# Fitting an antibody Fv to a helical face of PsbQ-like protein 3

The site on chloroplastic PsbQ-like protein 3 from Arabidopsis thaliana posed a problem of mixed chemistry. Its helices carried nonpolar side chains beside charged ones, and covering the former risked stripping water from the latter. Structures and binding outcomes alike were predicted by a model, and none was measured in an assay.

Target sequence: SSSANAADFFNFGAPPPEPERTVELAQEGLRKNAENIKRIKEIMIEKKLWKEGGKELRRSASNMKQDFYLIIQAKPPKDRPLFRSLYSSLFNSITKMDYAARDGDETKVLEYYINIVAILDDIFPRI

Starting Fv: VH: QVQLVQSGAEVKKPGSSVKVSCKASGYTFTSLLMSWVRQAPGQGLEYLGYIIHSIDYINYNDKFKGRVTITADKSTSTAYMELSSLRSEDTAVYYCARYPLGESFANLLVWGQGTMVTVSS VL: DVVMTQSPLSLPVTLGQPASISCRSSQSVQDSPVFGSLYWFQQRPGQSPRRLIYKVSNLFSGVPDRFSGSGSGTDFTLKISRVEAEDVGVYYCMQLNVKQITFGQGTKLEIK

Here is the predicted structure of the unmutated complex.
Amino acid sequence: SSSANAADFFNFGAPPPEPERTVELAQEGLRKNAENIKRIKEIMIEKKLWKEGGKELRRSASNMKQDFYLIIQAKPPKDRPLFRSLYSSLFNSITKMDYAARDGDETKVLEYYINIVAILDDIFPRI
Amino acid sequence: QVQLVQSGAEVKKPGSSVKVSCKASGYTFTSLLMSWVRQAPGQGLEYLGYIIHSIDYINYNDKFKGRVTITADKSTSTAYMELSSLRSEDTAVYYCARYPLGESFANLLVWGQGTMVTVSS
Amino acid sequence: DVVMTQSPLSLPVTLGQPASISCRSSQSVQDSPVFGSLYWFQQRPGQSPRRLIYKVSNLFSGVPDRFSGSGSGTDFTLKISRVEAEDVGVYYCMQLNVKQITFGQGTKLEIK
């Protein structure tokens, strides 16, 4: 075809890269993992399963970091500082919740859980 | 501006129940603490309980020992407080107050106008 | 349970003079990333309480800058640098944490 260029042919000779995650998939993934974090309240606070809840929290957090990164990169540069600030606040609170759970500190776990939910509610109307 | 509008004044007999509503106008809120506070004539403010609907968390003042039930209906942005087994000392103005949660909360705290509940024979 | 104790309970003040209201908690009031920790409210005669201060020292929008809050731990203070007639009313401190909301008894400010 007359519209083909060297960059297209150059990529053909290598194994295809893994399919890239779209912003829409990242947004959906962020919502899914945020719901997982909301269910962690039952595991940690109601059932007192600190180790199991901590594992779920860390796994969900790791997935959310990846999706959040993609979402931030899709924002206009002028908006990215706000989203980086929300990212920092969210993951600081997740880390503190995880530490409180390791200590069995139910009051602090509940406080940081509430903070995480409030930050997520601030994030989702903006994405 | 956000406003909280409460249901009207009520006169109740001892032993009955009262249910006060508190409707928020303005924003749809999922991360809010809605509290209930009362003030008997000539007295100070007394906490009854609060709800954070987004996480299904309710806190009650133990003084009322199961006489207070707090609920919320997100679809109508309305919170409810029901006080059962009414006594004459429950005569008071009942207020709802909304406390936003999280880092951006300052100017969203509001009080409702109050609901006078009178308990008399 | 946290108990909040205000002093004085009655505060007559001459117009234009400063006023100071103390609030002491039975337990340390912790700074919280979620809750406002310590609030001050004003209740004018016949009205609902009005917001003044959150997180110890931050004025709500629309509150005159003659109001200020300070303190930490268990001891907190509300100050009015120059009392005006409209400042008449009862002032309440309030602590808010995940386990409870607690009010002080109130301080009635009057013009003498």
């Amino acid at each position: 075809s007359s519209s083909a260029n060297a960059a297209d042919f150059f990529n053909f000779g290598a194994p295809p890269p893994e399919p890239e995650r779209t912003v829409e998939l990242a947004q959906e993934g962020l919502r899914k993992n945020a719901e997982n974090i909301k269910r962690i309240k039952e595991i940690m606070i109601e059932k007192k399963l600190w180790k199991e809840g901590g594992k779920e929290l860390r796994r969900s957090a790791s997935n959310m970091k990846q999706d959040f990164y993609l979402i931030i990169q899709a924002k206009p540069p002028k908006d990215r500082p706000l989203f980086r600030s929300l990212y920092s606040s969210l993951f600081n609170s997740i880390t503190k919740m995880d530490y409180a759970a390791r200590d069995g500190d139910e009051t602090k776990v509940l406080e940081y859980y509430i903070n995480i939910v409030a930050i997520l509610d601030d994030i989702f109307p903006r994405i | 501006q956000v406003q909280l509008v409460q249901s009207g004044a009520e006169v109740k007999k001892p032993g009955s129940s009262v249910k006060v509503s508190c409707k928020a106008s303005g924003y749809t809120f999922t991360s809010l603490l809605m509290s209930w506070v009362r003030q008997a004539p000539g007295q100070g403010l007394e906490y009854l309980g609060y709800i954070i609907h987004s996480i299904d968390y309710i806190n009650y003042n133990d003084k009322f020992k199961g006489r207070v039930t707090i609920t919320a209906d997100k679809s109508t942005s309305t919170a409810y407080m029901e006080l059962s087994s009414l006594r004459s000392e429950d005569t008071a103005v009942y207020y709802c107050a909304r406390y936003p949660l999280g880092e951006s909360f300052a100017n969203l705290l509001v009080w409702g106008q109050g609901t006078m509940v009178t308990v008399s024979s | 349970d946290v108990v909040m104790t205000q002093s004085p309970l009655s505060l007559p003040v001459t117009l234009g003079q400063p006023a100071s209201i103390s609030c002491r908690s039975s337990q340390s009031v912790q700074d919280s990333p979620v809750f406002g920790s310590l609030y001050w409210f004003q209740q004018r005669p016949g009205q609902s309480p009005r917001r003044l201060i959150y997180k110890v020292s931050n004025l709500f929008s629309g509150v005159p800058d003659r109001f200020s809050g300070s303190g930490s731990g268990t001891d907190f203070t509300l100050k009015i640098s120059r009392v005006e007639a409209e400042d008449v009313g009862v002032y309440y401190c309030m602590q808010l944490n995940v386990k409870q909301i607690t009010f002080g008894q109130g301080t009635k400010l009057e013009i003498k």

Numbering ran sequentially along each chain, without an antibody scheme. Each mutant was made from the working design, the best so far, and compared with it.

## Mutant 1

Heavy-chain p.Asp56Glu was paired with light-chain p.Val34Phe. The aspartate, in CDR-H2, had grazed target Lys41, while the valine, in CDR-L1, had rested against target Ile114 and Asn115. Predicted binding was essentially unchanged, and neither mutation was kept. In a shifted pose, the glutamate found no steady partner and the phenylalanine met target Asn115 and Ile119. Contacts gained and lost may have balanced out.

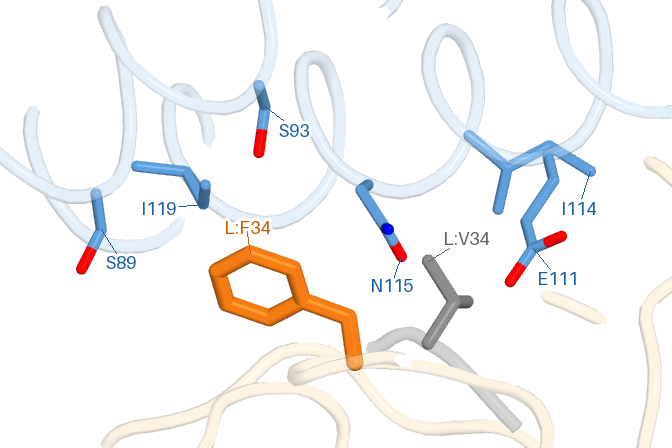
Light-chain p.Val34Phe, with the old side chain gray, the new one orange, and target residues including Ile114, Asn115 and Ile119 blue. Dashes in these pictures mark polar contacts in a single prediction; some don't hold up in repeat predictions, and the text doesn't count them.

## Mutant 2

Heavy-chain p.Thr30Lys replaced a CDR-H1 threonine that had no lasting contact with the target. Predicted binding was slightly stronger, and this became the working design. The lysine only brushed target Asp121, so any benefit from their opposite charges was probably marginal.

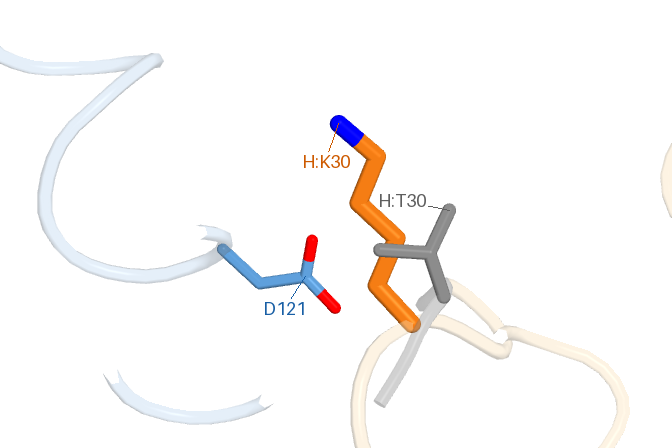
Heavy-chain p.Thr30Lys with target Asp121.

## Mutant 3

Light-chain p.Val98Arg changed a CDR-L3 valine that had lain against target Leu110 and Glu111. The mutant was predicted to bind more weakly and was dropped. No reliable pose emerged, leaving the arginine's contacts unknown. A long, charged side chain may have fitted poorly beside the target leucine.

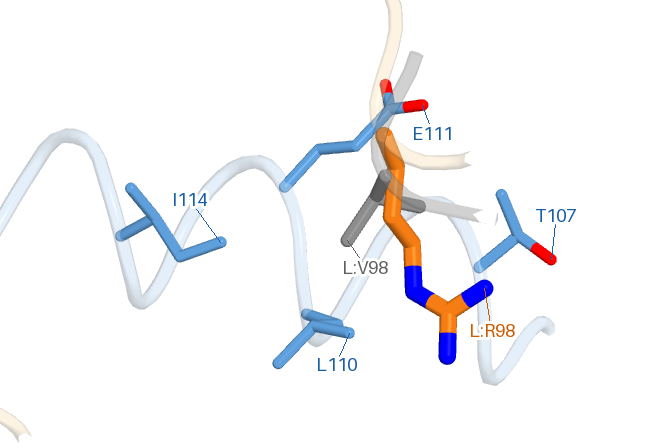
Light-chain p.Val98Arg with target Thr107, Leu110, Glu111 and Ile114.

## Mutant 4

Light-chain p.Phe35Asn removed a CDR-L1 ring that had covered target Glu111 and Ile114. The mutation was predicted to impair binding, so phenylalanine stayed. Asparagine made no steady contact, and neighbouring light-chain Val34 lost touch with target Asn115. The small amide probably could not replace the ring's broad nonpolar surface.

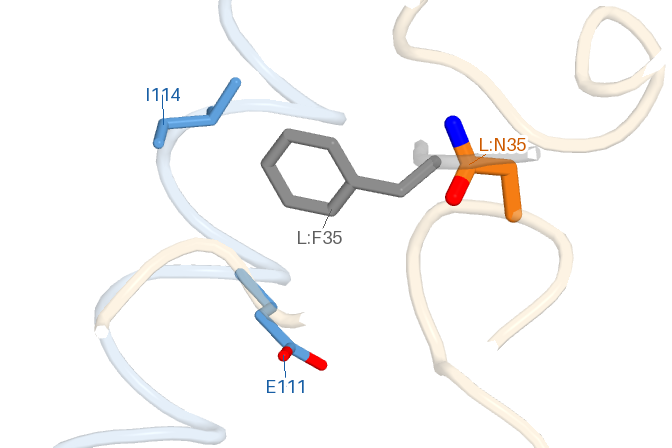
Light-chain p.Phe35Asn with target Glu111 and Ile114.

## Mutant 5

Heavy-chain p.Ile55Ala came with light-chain p.Val98Ile. The CDR-H2 isoleucine had contacted target Tyr113, Ile114 and Val117, and the valine target Leu110 and Glu111. This mutant was predicted to bind slightly more tightly, and both mutations were carried forward.

The alanine only skimmed the target, whereas light-chain Ile98 added target Ile114 to the valine's contacts. Heavy-chain Asp56 also gained a salt bridge to target Lys38, though it approached the like-charged target Glu42. Added reach or a resettled CDR-H2 could have helped, but neither mutation was tested alone.

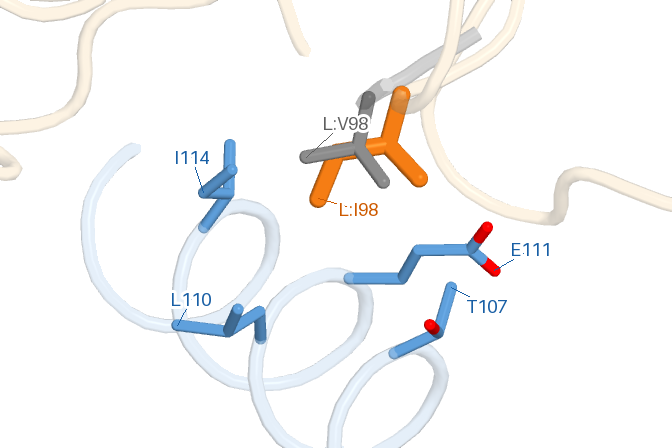
Light-chain p.Val98Ile with target Leu110, Glu111 and Ile114.

## Mutant 6

Heavy-chain p.Leu101Gln altered a CDR-H3 leucine in light contact with target Ile114 and Ala118. Predicted binding was weaker, and leucine was retained. Glutamine touched the same pair just as lightly, so the local contacts did not explain the result. An amide may have been costly beside these nonpolar residues. Farther away, light-chain Ile98 exchanged target Leu110 for Thr107.

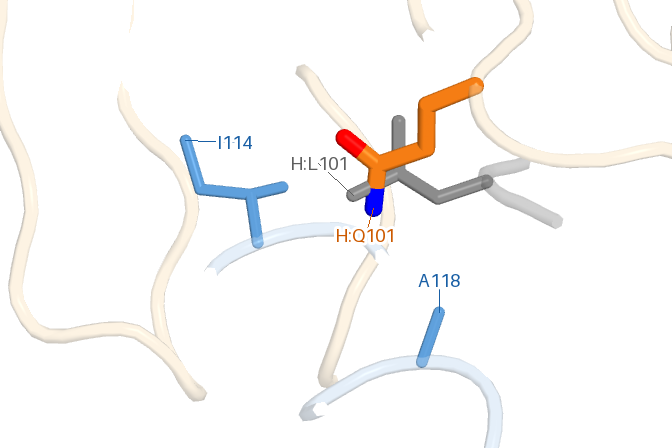
Heavy-chain p.Leu101Gln with target Ile114 and Ala118.

## Mutant 7

Light-chain p.Val34Ser put a hydroxyl where valine had leaned on target Asn115. Predicted binding stayed about level, and the working design stood. Serine formed a hydrogen bond to the same asparagine, which perhaps just repaid the lost packing, since both partners could otherwise bond to water.

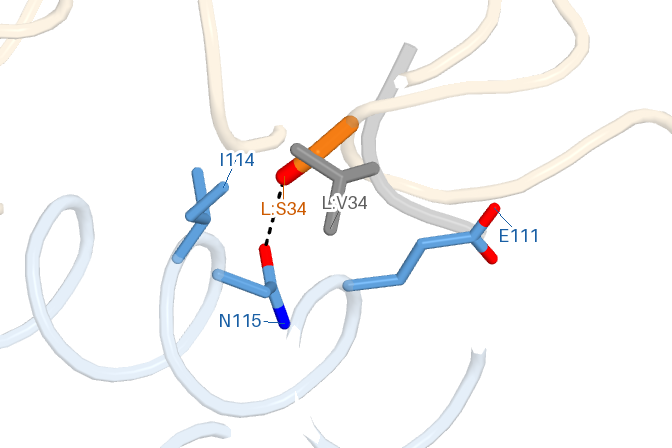
Light-chain p.Val34Ser with target Glu111, Ile114 and Asn115.

## Mutant 8

Light-chain p.Ile98Leu moved the branch point of a side chain that had spanned target Leu110, Glu111 and Ile114. The mutant was predicted to bind about as tightly and was not adopted. Leucine kept only target Glu111, while light-chain Pro33 picked up target Asn115. The position seemed to tolerate some variation in aliphatic shape.

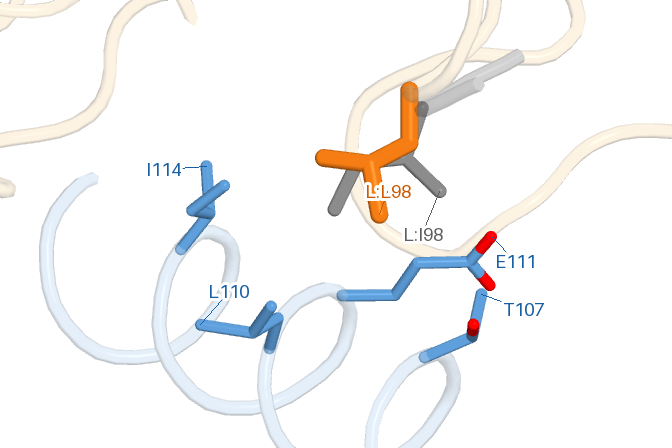
Light-chain p.Ile98Leu with target Leu110, Glu111 and Ile114.

## Mutant 9

Heavy-chain p.Tyr57Phe was combined with light-chain p.Pro33Tyr. The CDR-H2 tyrosine had lain across target Leu110 and Ile114, and the CDR-L1 proline against target Tyr112. Together the mutations were predicted to impair binding, and both were discarded.

The pose moved, with phenylalanine retaining only target Ile114 and the new tyrosine hydrogen bonding to target Ser89 instead of covering Tyr112. The lost hydroxyl, the lost rigidity of proline or the added bulk could each have contributed.

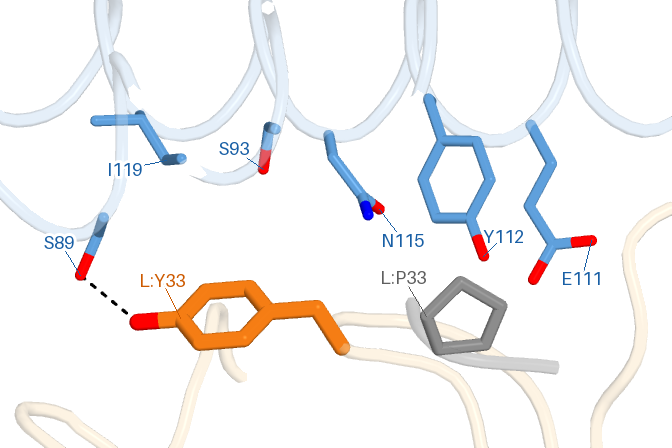
Light-chain p.Pro33Tyr with target Ser89, Tyr112 and Asn115.

## Mutant 10

Heavy-chain p.Lys30His exchanged the lysine that had grazed target Asp121. There was little change in predicted binding, so lysine remained. Histidine hydrogen bonded to the backbone of target Asp121 and touched target Pro125. That these contacts brought no gain suggested that little depended on this position.

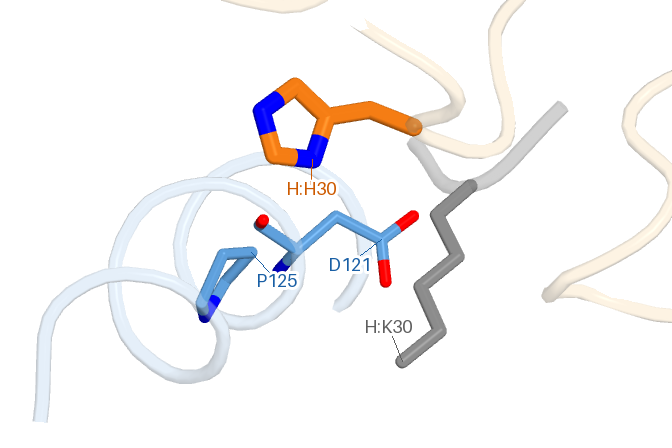
Heavy-chain p.Lys30His with target Asp121 and Pro125, the old binder overlaid on the new pose.

## Mutant 11

Heavy-chain p.Ser104Arg lengthened a CDR-H3 residue that had scarcely reached target Asp122. The mutation was predicted to improve binding and entered the working design. Arginine formed a salt bridge with that aspartate. It also came near target Arg126, but the attraction apparently outweighed this repulsion.

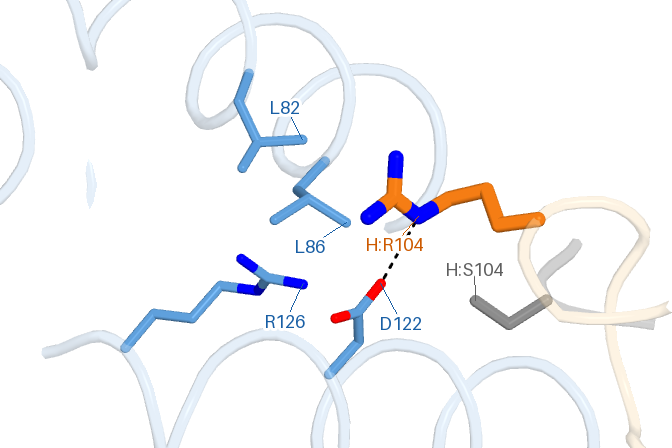
Heavy-chain p.Ser104Arg with target Leu82, Leu86, Asp122 and Arg126.

## Mutant 12

Heavy-chain p.Gly102Leu added a side chain in CDR-H3 where glycine had made no stable contact. Predicted binding was stronger, and the mutation was kept. Leucine settled against target Ala118, Ile119 and Asp122. Covering this partly nonpolar patch probably more than paid for a hydrogen bond lost between the heavy-chain Ser31 backbone and target Asp121.

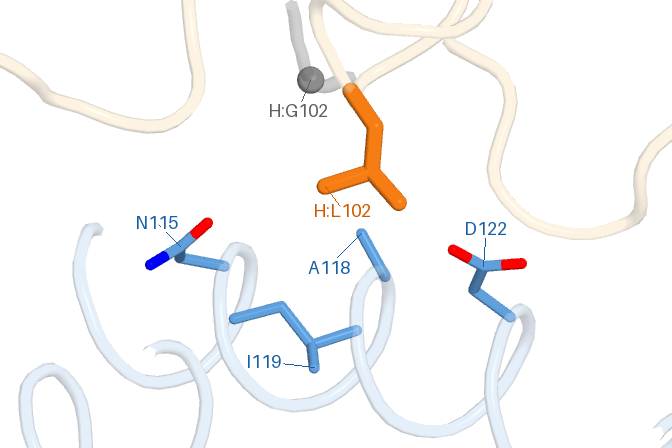
Heavy-chain p.Gly102Leu with target Ala118, Ile119 and Asp122.

## Mutant 13

Light-chain p.Gly36Asn replaced a CDR-L1 glycine that lacked a steady target partner. Predicted binding hardly moved, and glycine stayed. Asparagine hydrogen bonded to target Glu111, and heavy-chain Ser31 gained hydrogen bonds too. However, light-chain Pro33 left target Tyr112 and light-chain Ile98 left target Ile114, so lost packing may have cancelled the polar gains.

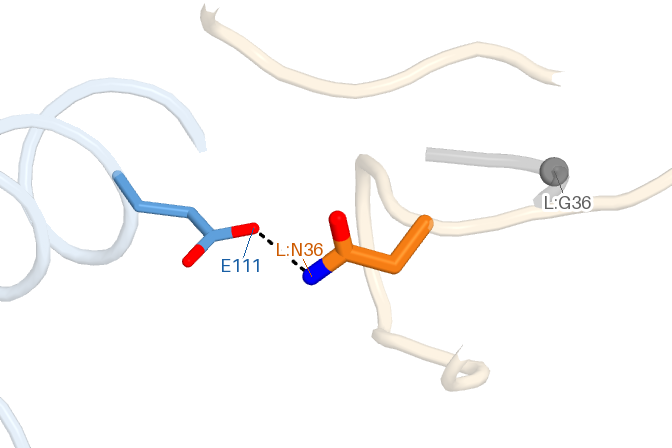
Light-chain p.Gly36Asn with target Glu111, the old binder overlaid on the new pose.

## Mutant 14

Heavy-chain p.Phe105Tyr accompanied light-chain p.Gln30Glu. The CDR-H3 phenylalanine had rested on target Asp122, while the CDR-L1 glutamine had held no persistent contact. The pair was predicted to improve binding slightly, and both were retained.

Tyrosine preserved the ring contact and added hydrogen bonds to target Asp122 and Arg126. Glutamate formed a salt bridge with target Lys108. Both plausibly complemented the target's charges, but their contributions could not be separated.

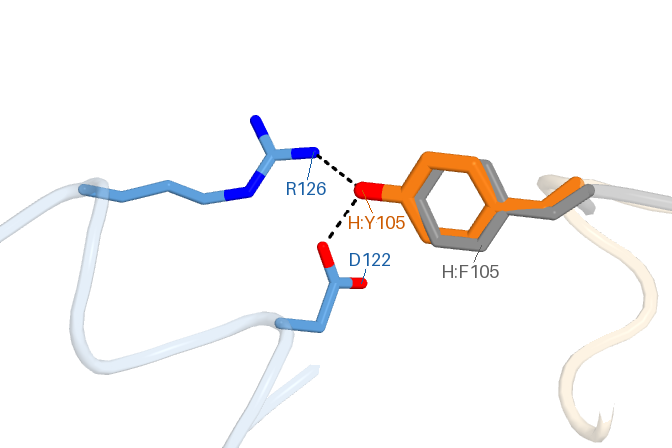
Heavy-chain p.Phe105Tyr with target Asp122 and Arg126.

## Mutant 15

Heavy-chain p.Lys30Thr restored the starting residue where lysine by then lay against target Asp121. Predicted binding was much the same, and the working design kept lysine. Threonine hydrogen bonded to that aspartate, which it had not done originally. Lysine's small early advantage may therefore have depended on the surrounding design.

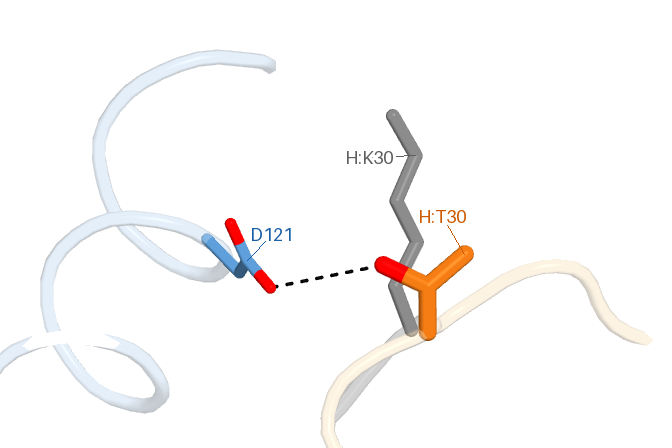
Heavy-chain p.Lys30Thr with target Asp121.

## The resulting design

Mutant 14 was the best overall, predicted to bind far more tightly than the starting Fv, with a confidently modelled interface. It carried heavy-chain p.Thr30Lys, p.Ile55Ala, p.Gly102Leu, p.Ser104Arg and p.Phe105Tyr, plus light-chain p.Gln30Glu and p.Val98Ile.

Final Fv: VH: QVQLVQSGAEVKKPGSSVKVSCKASGYTFKSLLMSWVRQAPGQGLEYLGYIIHSADYINYNDKFKGRVTITADKSTSTAYMELSSLRSEDTAVYYCARYPLLERYANLLVWGQGTMVTVSS VL: DVVMTQSPLSLPVTLGQPASISCRSSQSVEDSPVFGSLYWFQQRPGQSPRRLIYKVSNLFSGVPDRFSGSGSGTDFTLKISRVEAEDVGVYYCMQLNIKQITFGQGTKLEIK

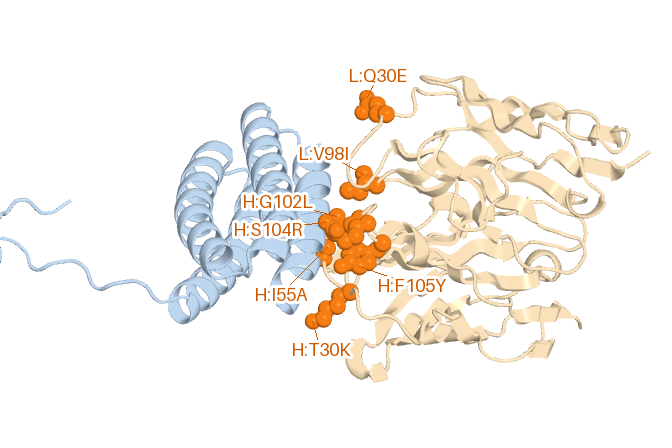
The final complex, with the target pale blue, the binder pale orange and side chains differing from the start as orange spheres.

## What the predictions favored

The predictions favored nonpolar cover along the target helix from Leu110 to Ile119. This came from aromatic rings at light-chain Phe35 and heavy-chain Tyr57, an aliphatic side chain at light-chain position 98, and heavy-chain Ile52, Leu101 and Leu102.

Around that strip they favored complementary charges, most clearly heavy-chain Arg104 opposite target Asp122. Acids at light-chain position 30 and heavy-chain position 56 met target Lys108 and Lys38, respectively, and heavy-chain Tyr105 supplied a hydrogen-bonding ring, although their individual value was not established.

Heavy-chain position 30 and light-chain positions 34 and 36 tolerated change, and extra hydrogen bonds there brought no predicted gain. The predictions argued against polar replacements for light-chain Phe35 or heavy-chain Leu101, arginine at light-chain position 98, and the pairing of heavy-chain p.Tyr57Phe with light-chain p.Pro33Tyr.